Mutating a nanobody against a DUF493 domain protein

The surface this nanobody covered ran across the target's strands, over an adjoining helix and onto its N-terminal loop, mixing hydrophobic side chains with a few charged ones. The target was a DUF493 domain-containing protein from a Pseudomonadota bacterium. Nothing was measured in a lab: the structures were computed, and every effect was called from a prediction.

Target sequence: MQPPRIEFPADYPVKVVARTRATLRLEVDAVFERHFGPLPADGVSERLSAQGQYTSLTYVPRVEREEQLRALHAELVAMEGVMLVL

Starting nanobody: QVQLQESGGGLVQPGGSLRLSCAASGLIASIAAMGWFRQAPGKEREFVAMILKILGLSDYADSVKGRFTISRDNGKNTVYLQMDSLKPEDTAVYYCAAIDDDNDSPDFLKMFQSWGQGTQVTVSS

Structure prediction before any mutation:
Amino acid sequence: MQPPRIEFPADYPVKVVARTRATLRLEVDAVFERHFGPLPADGVSERLSAQGQYTSLTYVPRVEREEQLRALHAELVAMEGVMLVL
Amino acid sequence: QVQLQESGGGLVQPGGSLRLSCAASGLIASIAAMGWFRQAPGKEREFVAMILKILGLSDYADSVKGRFTISRDNGKNTVYLQMDSLKPEDTAVYYCAAIDDDNDSPDFLKMFQSWGQGTQVTVSS
């Protein structure tokens, strides 16, 4: 019996929570575009915490291989001010 | 509802090691990530480490990188925090926490909706 695995390709939601800054959206957009190419602008959800100190960005890239998620996650968690990547 | 139970805390000399465990039970199928926070007396609770359900991807606070390792057992609902090269500054109550996969909060701490009761780690000569 083989263990369960994620089936690709999949539209996989990725959430990035980071300290709010004016350039955050552009910087994170650039990371996703490097890994997945252009994404629809209306497919990105942006939300602010109650006092605006954190920004949550949710992308839904089309993931073809597990290695794309590993590479994306590694780059995102290394960004200045990123608190959490799900 | 998810219940989290920590274990493995204790008293250790500087430079020593401890391994914390956190067992999850209840509605565990919805857990997207598990992690550790710590709180020293008079200080705010701070992030330590987290491991995602997806691919076991992990992240660490800068203060513990290279000294602490988060891991999970295969197919089990237990995460571990291996703490090496312990320092007096690591003294705190360590809390296990979990994020559900349908969580939509933009607030970093509020994303962790389930919390354990804590286990004390004391690093003292």

Numbering runs sequentially along each chain, not by an antibody scheme. All mutations were in the binder, whose CDR2 lay against the helix and N-terminal loop while CDR3 covered the strands. Each step was compared with the parent sequence, the best design up to then.

Step 1 combined L57K, D104E, S105P and P106N. Leu57 had rested on target Arg70 and His73, Asp104 had a salt bridge and backbone hydrogen bond to target Arg47, Ser105 bonded to target Lys15, and Pro106 covered target residues 47 to 49. Bottom line: much poorer predicted binding. No reliable pose emerged. Lysine beside an arginine could be repulsive, and proline removes a backbone NH.

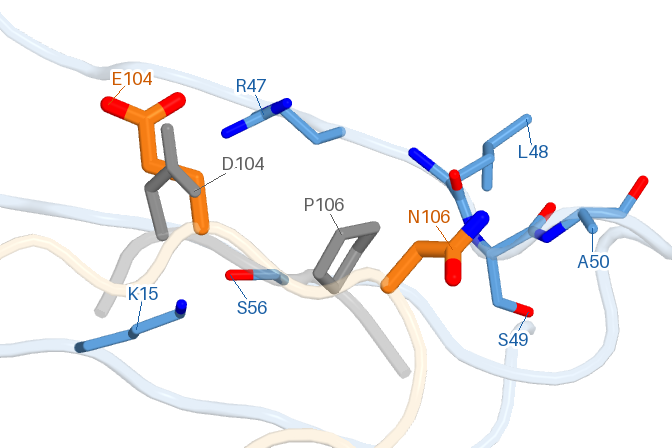
P106N and D104E laid onto the parent's pose near target Lys15 and Arg47, with old side chains gray, new ones orange and target residues blue. Here and below, any dashes link polar atoms that lie close in one sampled model; the text counts only contacts that most of the models share.

Step 2 tried L57Y, D107S and F108W. Leu57 lay on the target helix, Asp107 grazed target Ser49, and Phe108 sat against target Tyr54, Met83 and Leu84. The variant showed far poorer predicted binding. Its placement was uncertain, possibly because the larger rings did not fit.

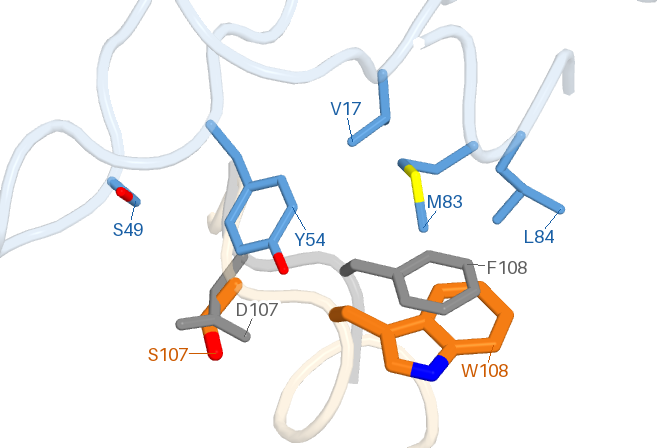
F108W and D107S beside target Ser49, Tyr54, Met83 and Leu84.

Step 3 made L52V, D59R and P106I, where the old residues touched target Leu86, Val77 and residues 47 to 49 respectively. Given these, the model expected greatly diminished binding. Ile106 additionally reached target residues 54 to 56, and Arg59 bonded to the backbone of target Val82 and Met83, but both binder contacts with target Lys15 vanished. The local gains may have displaced the rest of CDR3.

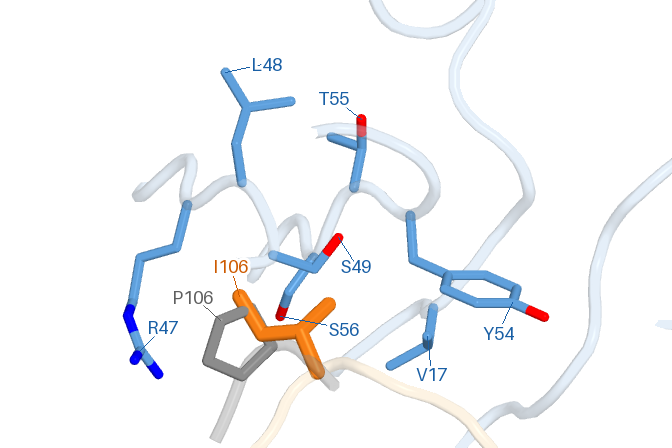
P106I among target Arg47, Ser49, Tyr54 and Ser56.

Step 4 brought K53R, S58T and F108P. Lys53 had no steady contact, Ser58 brushed target His73, and Phe108 lay on target Tyr54, Met83 and Leu84. This variant was a stronger predicted binder and became the parent sequence. Pro108 kept those partners and added target Val17, while Arg53 reached target Pro3, although Ser105 lost its hydrogen bond. Proline may both fit this hydrophobic patch and stiffen the loop, but its share was not isolated.

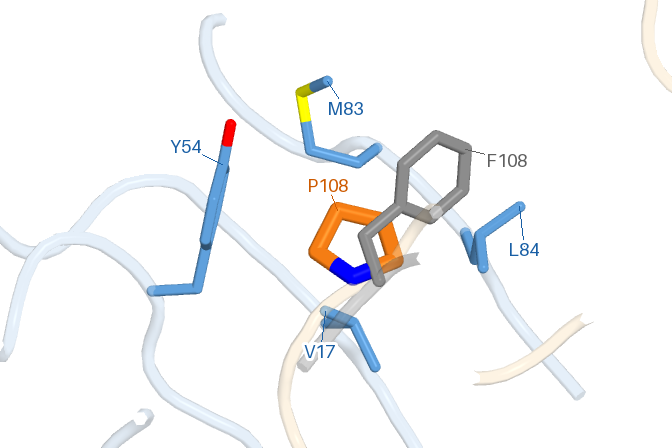
F108P against target Val17, Tyr54, Met83 and Leu84.

Step 5 tested L52V, S105G and P108A. Leu52 touched target Leu86, Ser105 skimmed target Arg47, and Pro108 occupied the hydrophobic patch. The bottom line was much poorer modelled binding. Val52 kept its partner, but Ala108 held nothing steadily and the binder shifted, losing target Pro3 and Ile6. The loop had probably become too flexible.

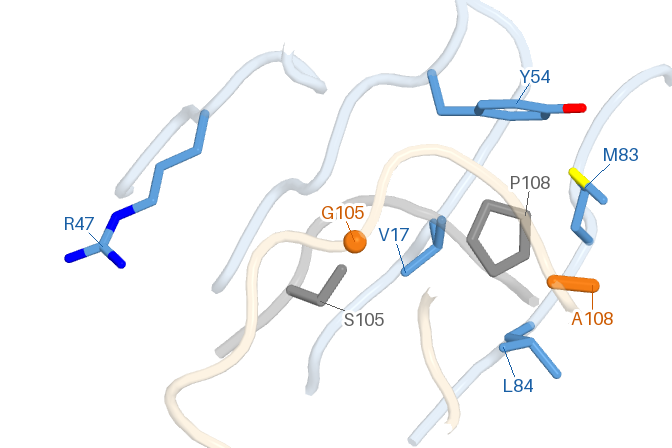
P108A and S105G near target Val17, Arg47, Tyr54 and Leu84.

Step 6 introduced R53F, N103L and F112L. Arg53 lay against target Pro3, Asn103 had a backbone hydrogen bond with target Lys15, and Phe112 touched target Leu84. The variant showed far weaker computed binding. With no trustworthy pose, the cause stayed unclear, though leucine would be a poor partner for a lysine's charge.

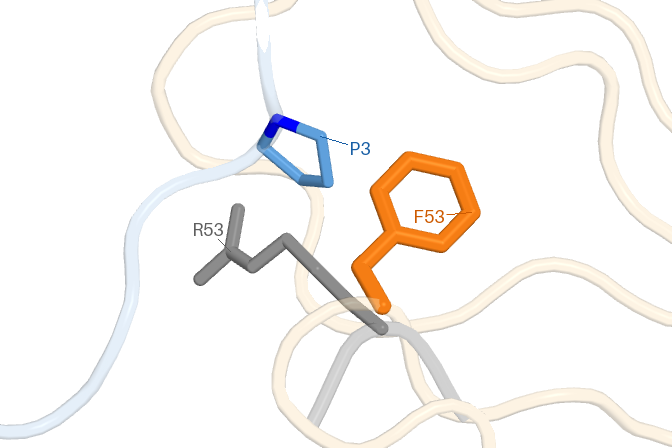
R53F beside target Pro3.

Step 7 used L57D, D104E and P106R, replacing the leucine on the target helix and the two residues meeting target Arg47. The model expected sharply diminished binding. It could not settle on a pose. Aspartate might seem suited to target Arg70, but leucine's nonpolar contact may have mattered more, and Arg106 risked repelling target Arg47.

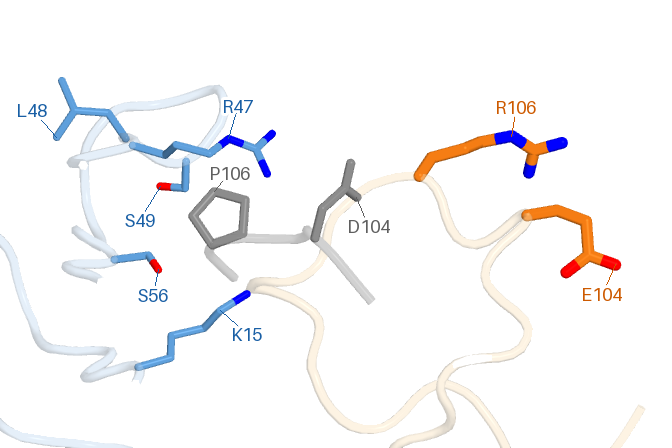
P106R and D104E laid onto the parent's pose near target Lys15, Arg47 and Ser49.

Step 8 combined R53Y, L55G and P106R. Arg53 touched target Pro3, Leu55 nestled among target Glu66, Leu69 and Arg70, and Pro106 lay beside target Arg47. This was predicted to be a far weaker binder than the parent. No dependable complex formed, plausibly because glycine left nothing to grip the helix.

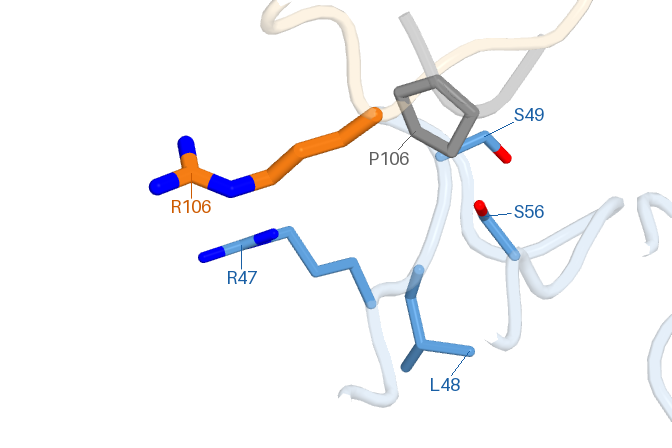
P106R near target Arg47, Leu48, Ser49 and Ser56.

Step 9 made L55K, D104Y, P106I and P108I, changing the helix-bound leucine, both partners of target Arg47 and the proline over target Val17. Bottom line: a large predicted loss of binding. The pose was unresolved. Removing an acid and adding a base likely suited neither target Arg47 nor Arg70.

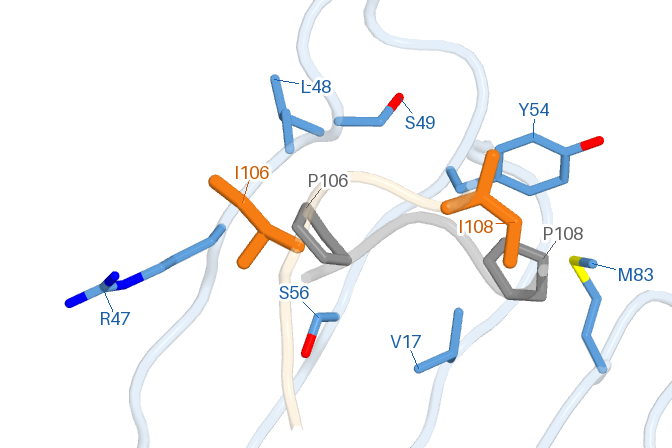
P106I and P108I near target Val17, Arg47, Tyr54 and Met83.

Step 10 tried L52I, S105V and P106G. Leu52 met target Leu86, Ser105 grazed target Arg47, and Pro106 covered target residues 47 to 49. The variant showed much poorer predicted binding. Val105 gained target Ser49 and Ser56, but Gly106 made only glancing contact, Asp104 lost its backbone bond and Pro108 left target Val17. Position 106 probably needed a side chain to seat the loop.

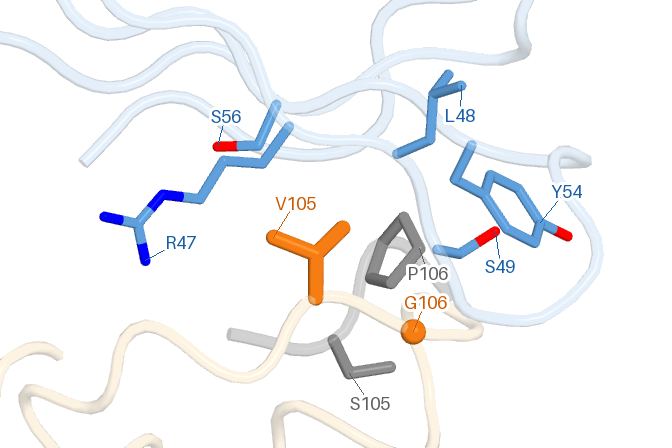
P106G and S105V, with the parent laid onto the new pose, near target Arg47, Ser49 and Ser56.

Step 11 brought L55R, I99L and D104G, at residues touching the target's helix, Leu86 and Arg47 respectively. Given these, expected binding was greatly diminished. The model found no convincing arrangement. Arg55 would have faced target Arg70, while glycine could not form the salt bridge.

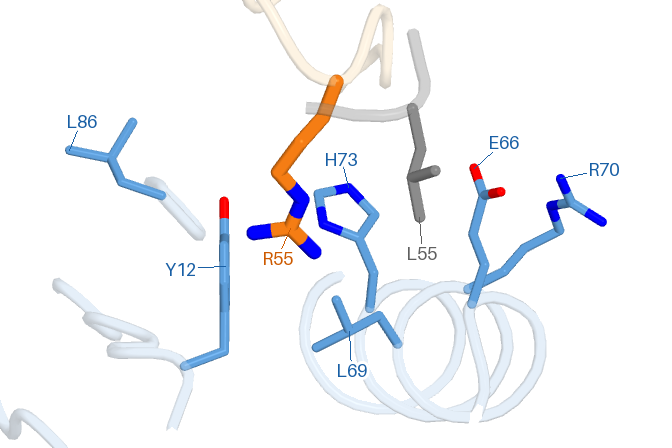
L55R near target Glu66, Leu69, Arg70 and His73.

Step 12 tested L55N, D104Y and S105Q. Leu55 sat on the target helix, while Asp104 held target Arg47 and Ser105 brushed it. The variant was a much weaker predicted binder than the parent. Its pose was indeterminate, perhaps because a hydrophobic contact and a charge pair disappeared together.

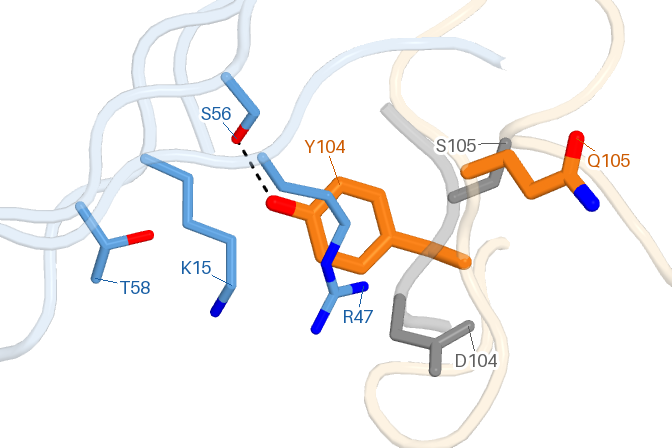
D104Y and S105Q near target Lys15, Arg47 and Ser56.

Step 13 introduced D59Y, P108V and M111I. Asp59 touched target Val77, Pro108 filled its patch, and Met111 lay on target Leu84 and Leu86. The bottom line was far poorer computed binding. The binder moved: Tyr59 had no steady partner, Val108 kept only target Tyr54, Ile111 kept only target Leu84, and Met50 lost both target leucines. Hydrophobicity alone apparently could not replace proline's shape.

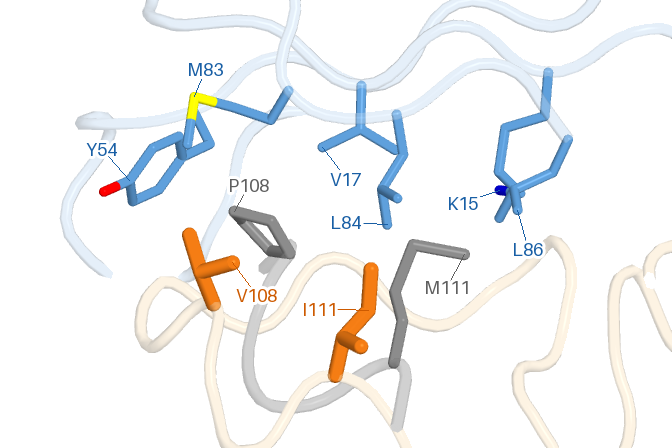
P108V and M111I near target Val17, Tyr54, Leu84 and Leu86.

Step 14 made A32V, P106V and M111A. Ala32 in CDR1 had no steady contact, Pro106 covered target residues 47 to 49, and Met111 touched target Leu84 and Leu86. The variant showed better predicted binding and became the parent sequence. Val106 added target Tyr54, Thr55 and Ser56, and Ser105 regained target Lys15, while Val32 stayed clear and Ala111 only skimmed target Leu84. Valine's wider reach may have helped, but isoleucine made the same contacts in step 3, so the slightly smaller size or the accompanying mutations probably mattered.

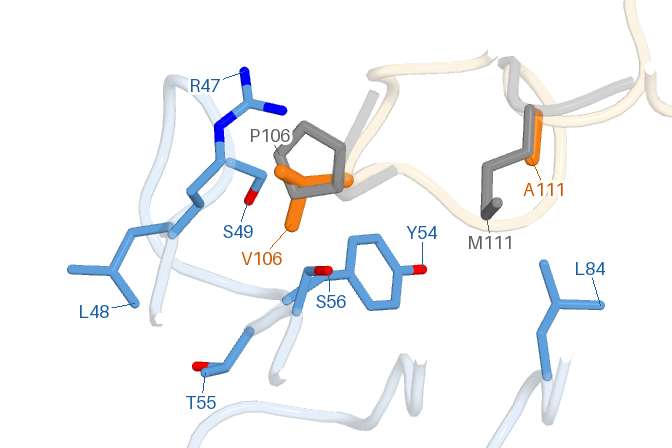
P106V and M111A near target Arg47, Tyr54, Ser56 and Leu84.

Step 15 combined I54W, D59Y and P108Y. Ile54 rested on target Ile6 and Tyr12, Asp59 on target Val77, and Pro108 on its patch. The model expected greatly diminished binding. It could not place the binder reliably, perhaps because three aromatics crowded the interface.

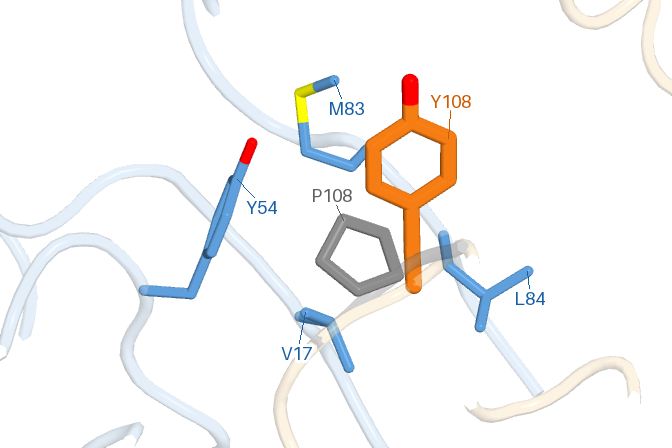
P108Y near target Val17, Tyr54, Met83 and Leu84.

Step 16 tried I54V, N103D, L109M and F112W. Ile54 touched target Ile6 and Tyr12, Asn103 grazed target Lys15 and Leu86, Leu109 had no steady partner, and Phe112 met target Leu84. This was a stronger predicted binder and became the parent sequence. Asp103 formed a salt bridge with target Lys15, a plausible contributor. Val54 kept target Tyr12, Met109 stayed clear, and Trp112 only brushed target Leu84. Elsewhere, Leu55 gained a backbone hydrogen bond to target Arg70 and framework Asn77 reached target Met1.

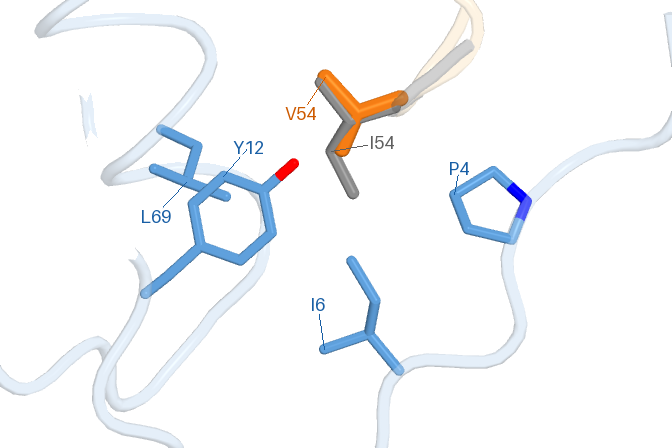
I54V near target Pro4, Ile6, Tyr12 and Leu69.

Step 17 used L55W, D104Y and D107S. Leu55 held the target helix, Asp104 had a backbone bond with target Arg47, and Asp107 touched target Tyr54. Bottom line: much poorer predicted binding. Trp55 turned toward target Ile6, Phe8 and Tyr12, giving up target Glu66 and Arg70 and seemingly displacing Val54. Tyr104 and Ser107 made only glancing contacts, and Asn77 lost target Met1.

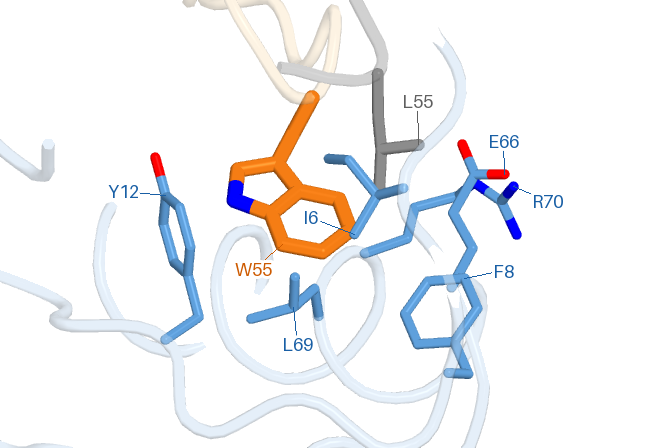
L55W among target Ile6, Phe8, Tyr12, Leu69 and Arg70.

Step 18 brought R53V, L55E and V106Q. Arg53 lay against target Met1 and Pro4, Leu55 on the helix, and Val106 across two strands. The variant showed far poorer modelled binding. No credible pose appeared. Glu55 may have repelled target Glu66, and glutamine probably fitted the strands less snugly.

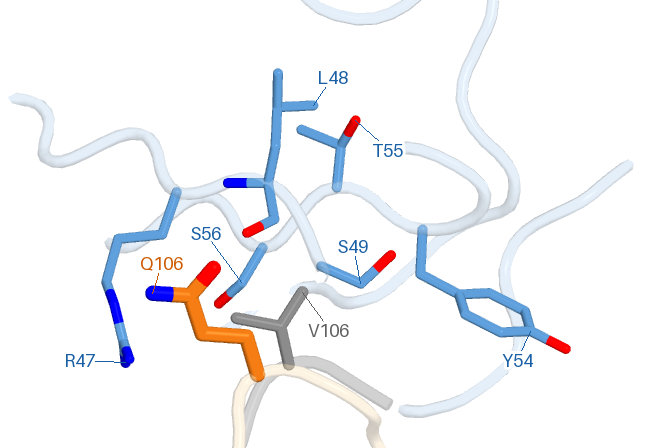
V106Q laid onto the parent's pose near target Arg47, Ser49, Tyr54 and Ser56.

The best design came from step 16 and carried the mutations of steps 4, 14 and 16. It had a confidently modelled interface and far better predicted binding than the start.

Final nanobody: QVQLQESGGGLVQPGGSLRLSCAASGLIASIVAMGWFRQAPGKEREFVAMILRVLGLTDYADSVKGRFTISRDNGKNTVYLQMDSLKPEDTAVYYCAAIDDDDDSVDPMKAWQSWGQGTQVTVSS

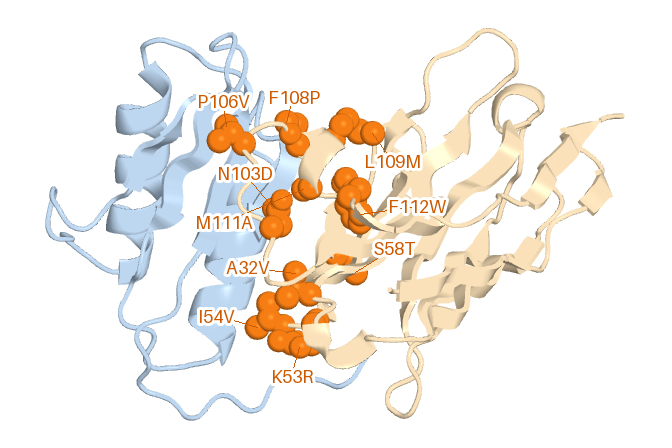
The final complex, with the target pale blue, the binder pale orange and side chains differing from the start as orange spheres.

Since mutations always came in groups, the lessons for single positions are inferences. On the target helix, the predictions favored leucines at binder positions 55 and 57, against target Leu69, Arg70 and His73, with Asp59 beside target Val77. On the strands they favored valine at 106, proline at 108 over target Val17, Tyr54 and Met83, and Met50, Leu52 and Ile99 around target Leu84 and Leu86. Aspartates at 103 and 104 suited target Lys15 and Arg47, while binder Arg53 and Val54 covered the N-terminal loop. They disfavored replacing Leu52, Leu55, Leu57, Asp59 or Asp104, putting glycine or polar side chains at 106, and exchanging Pro108 for either smaller or bulkier residues.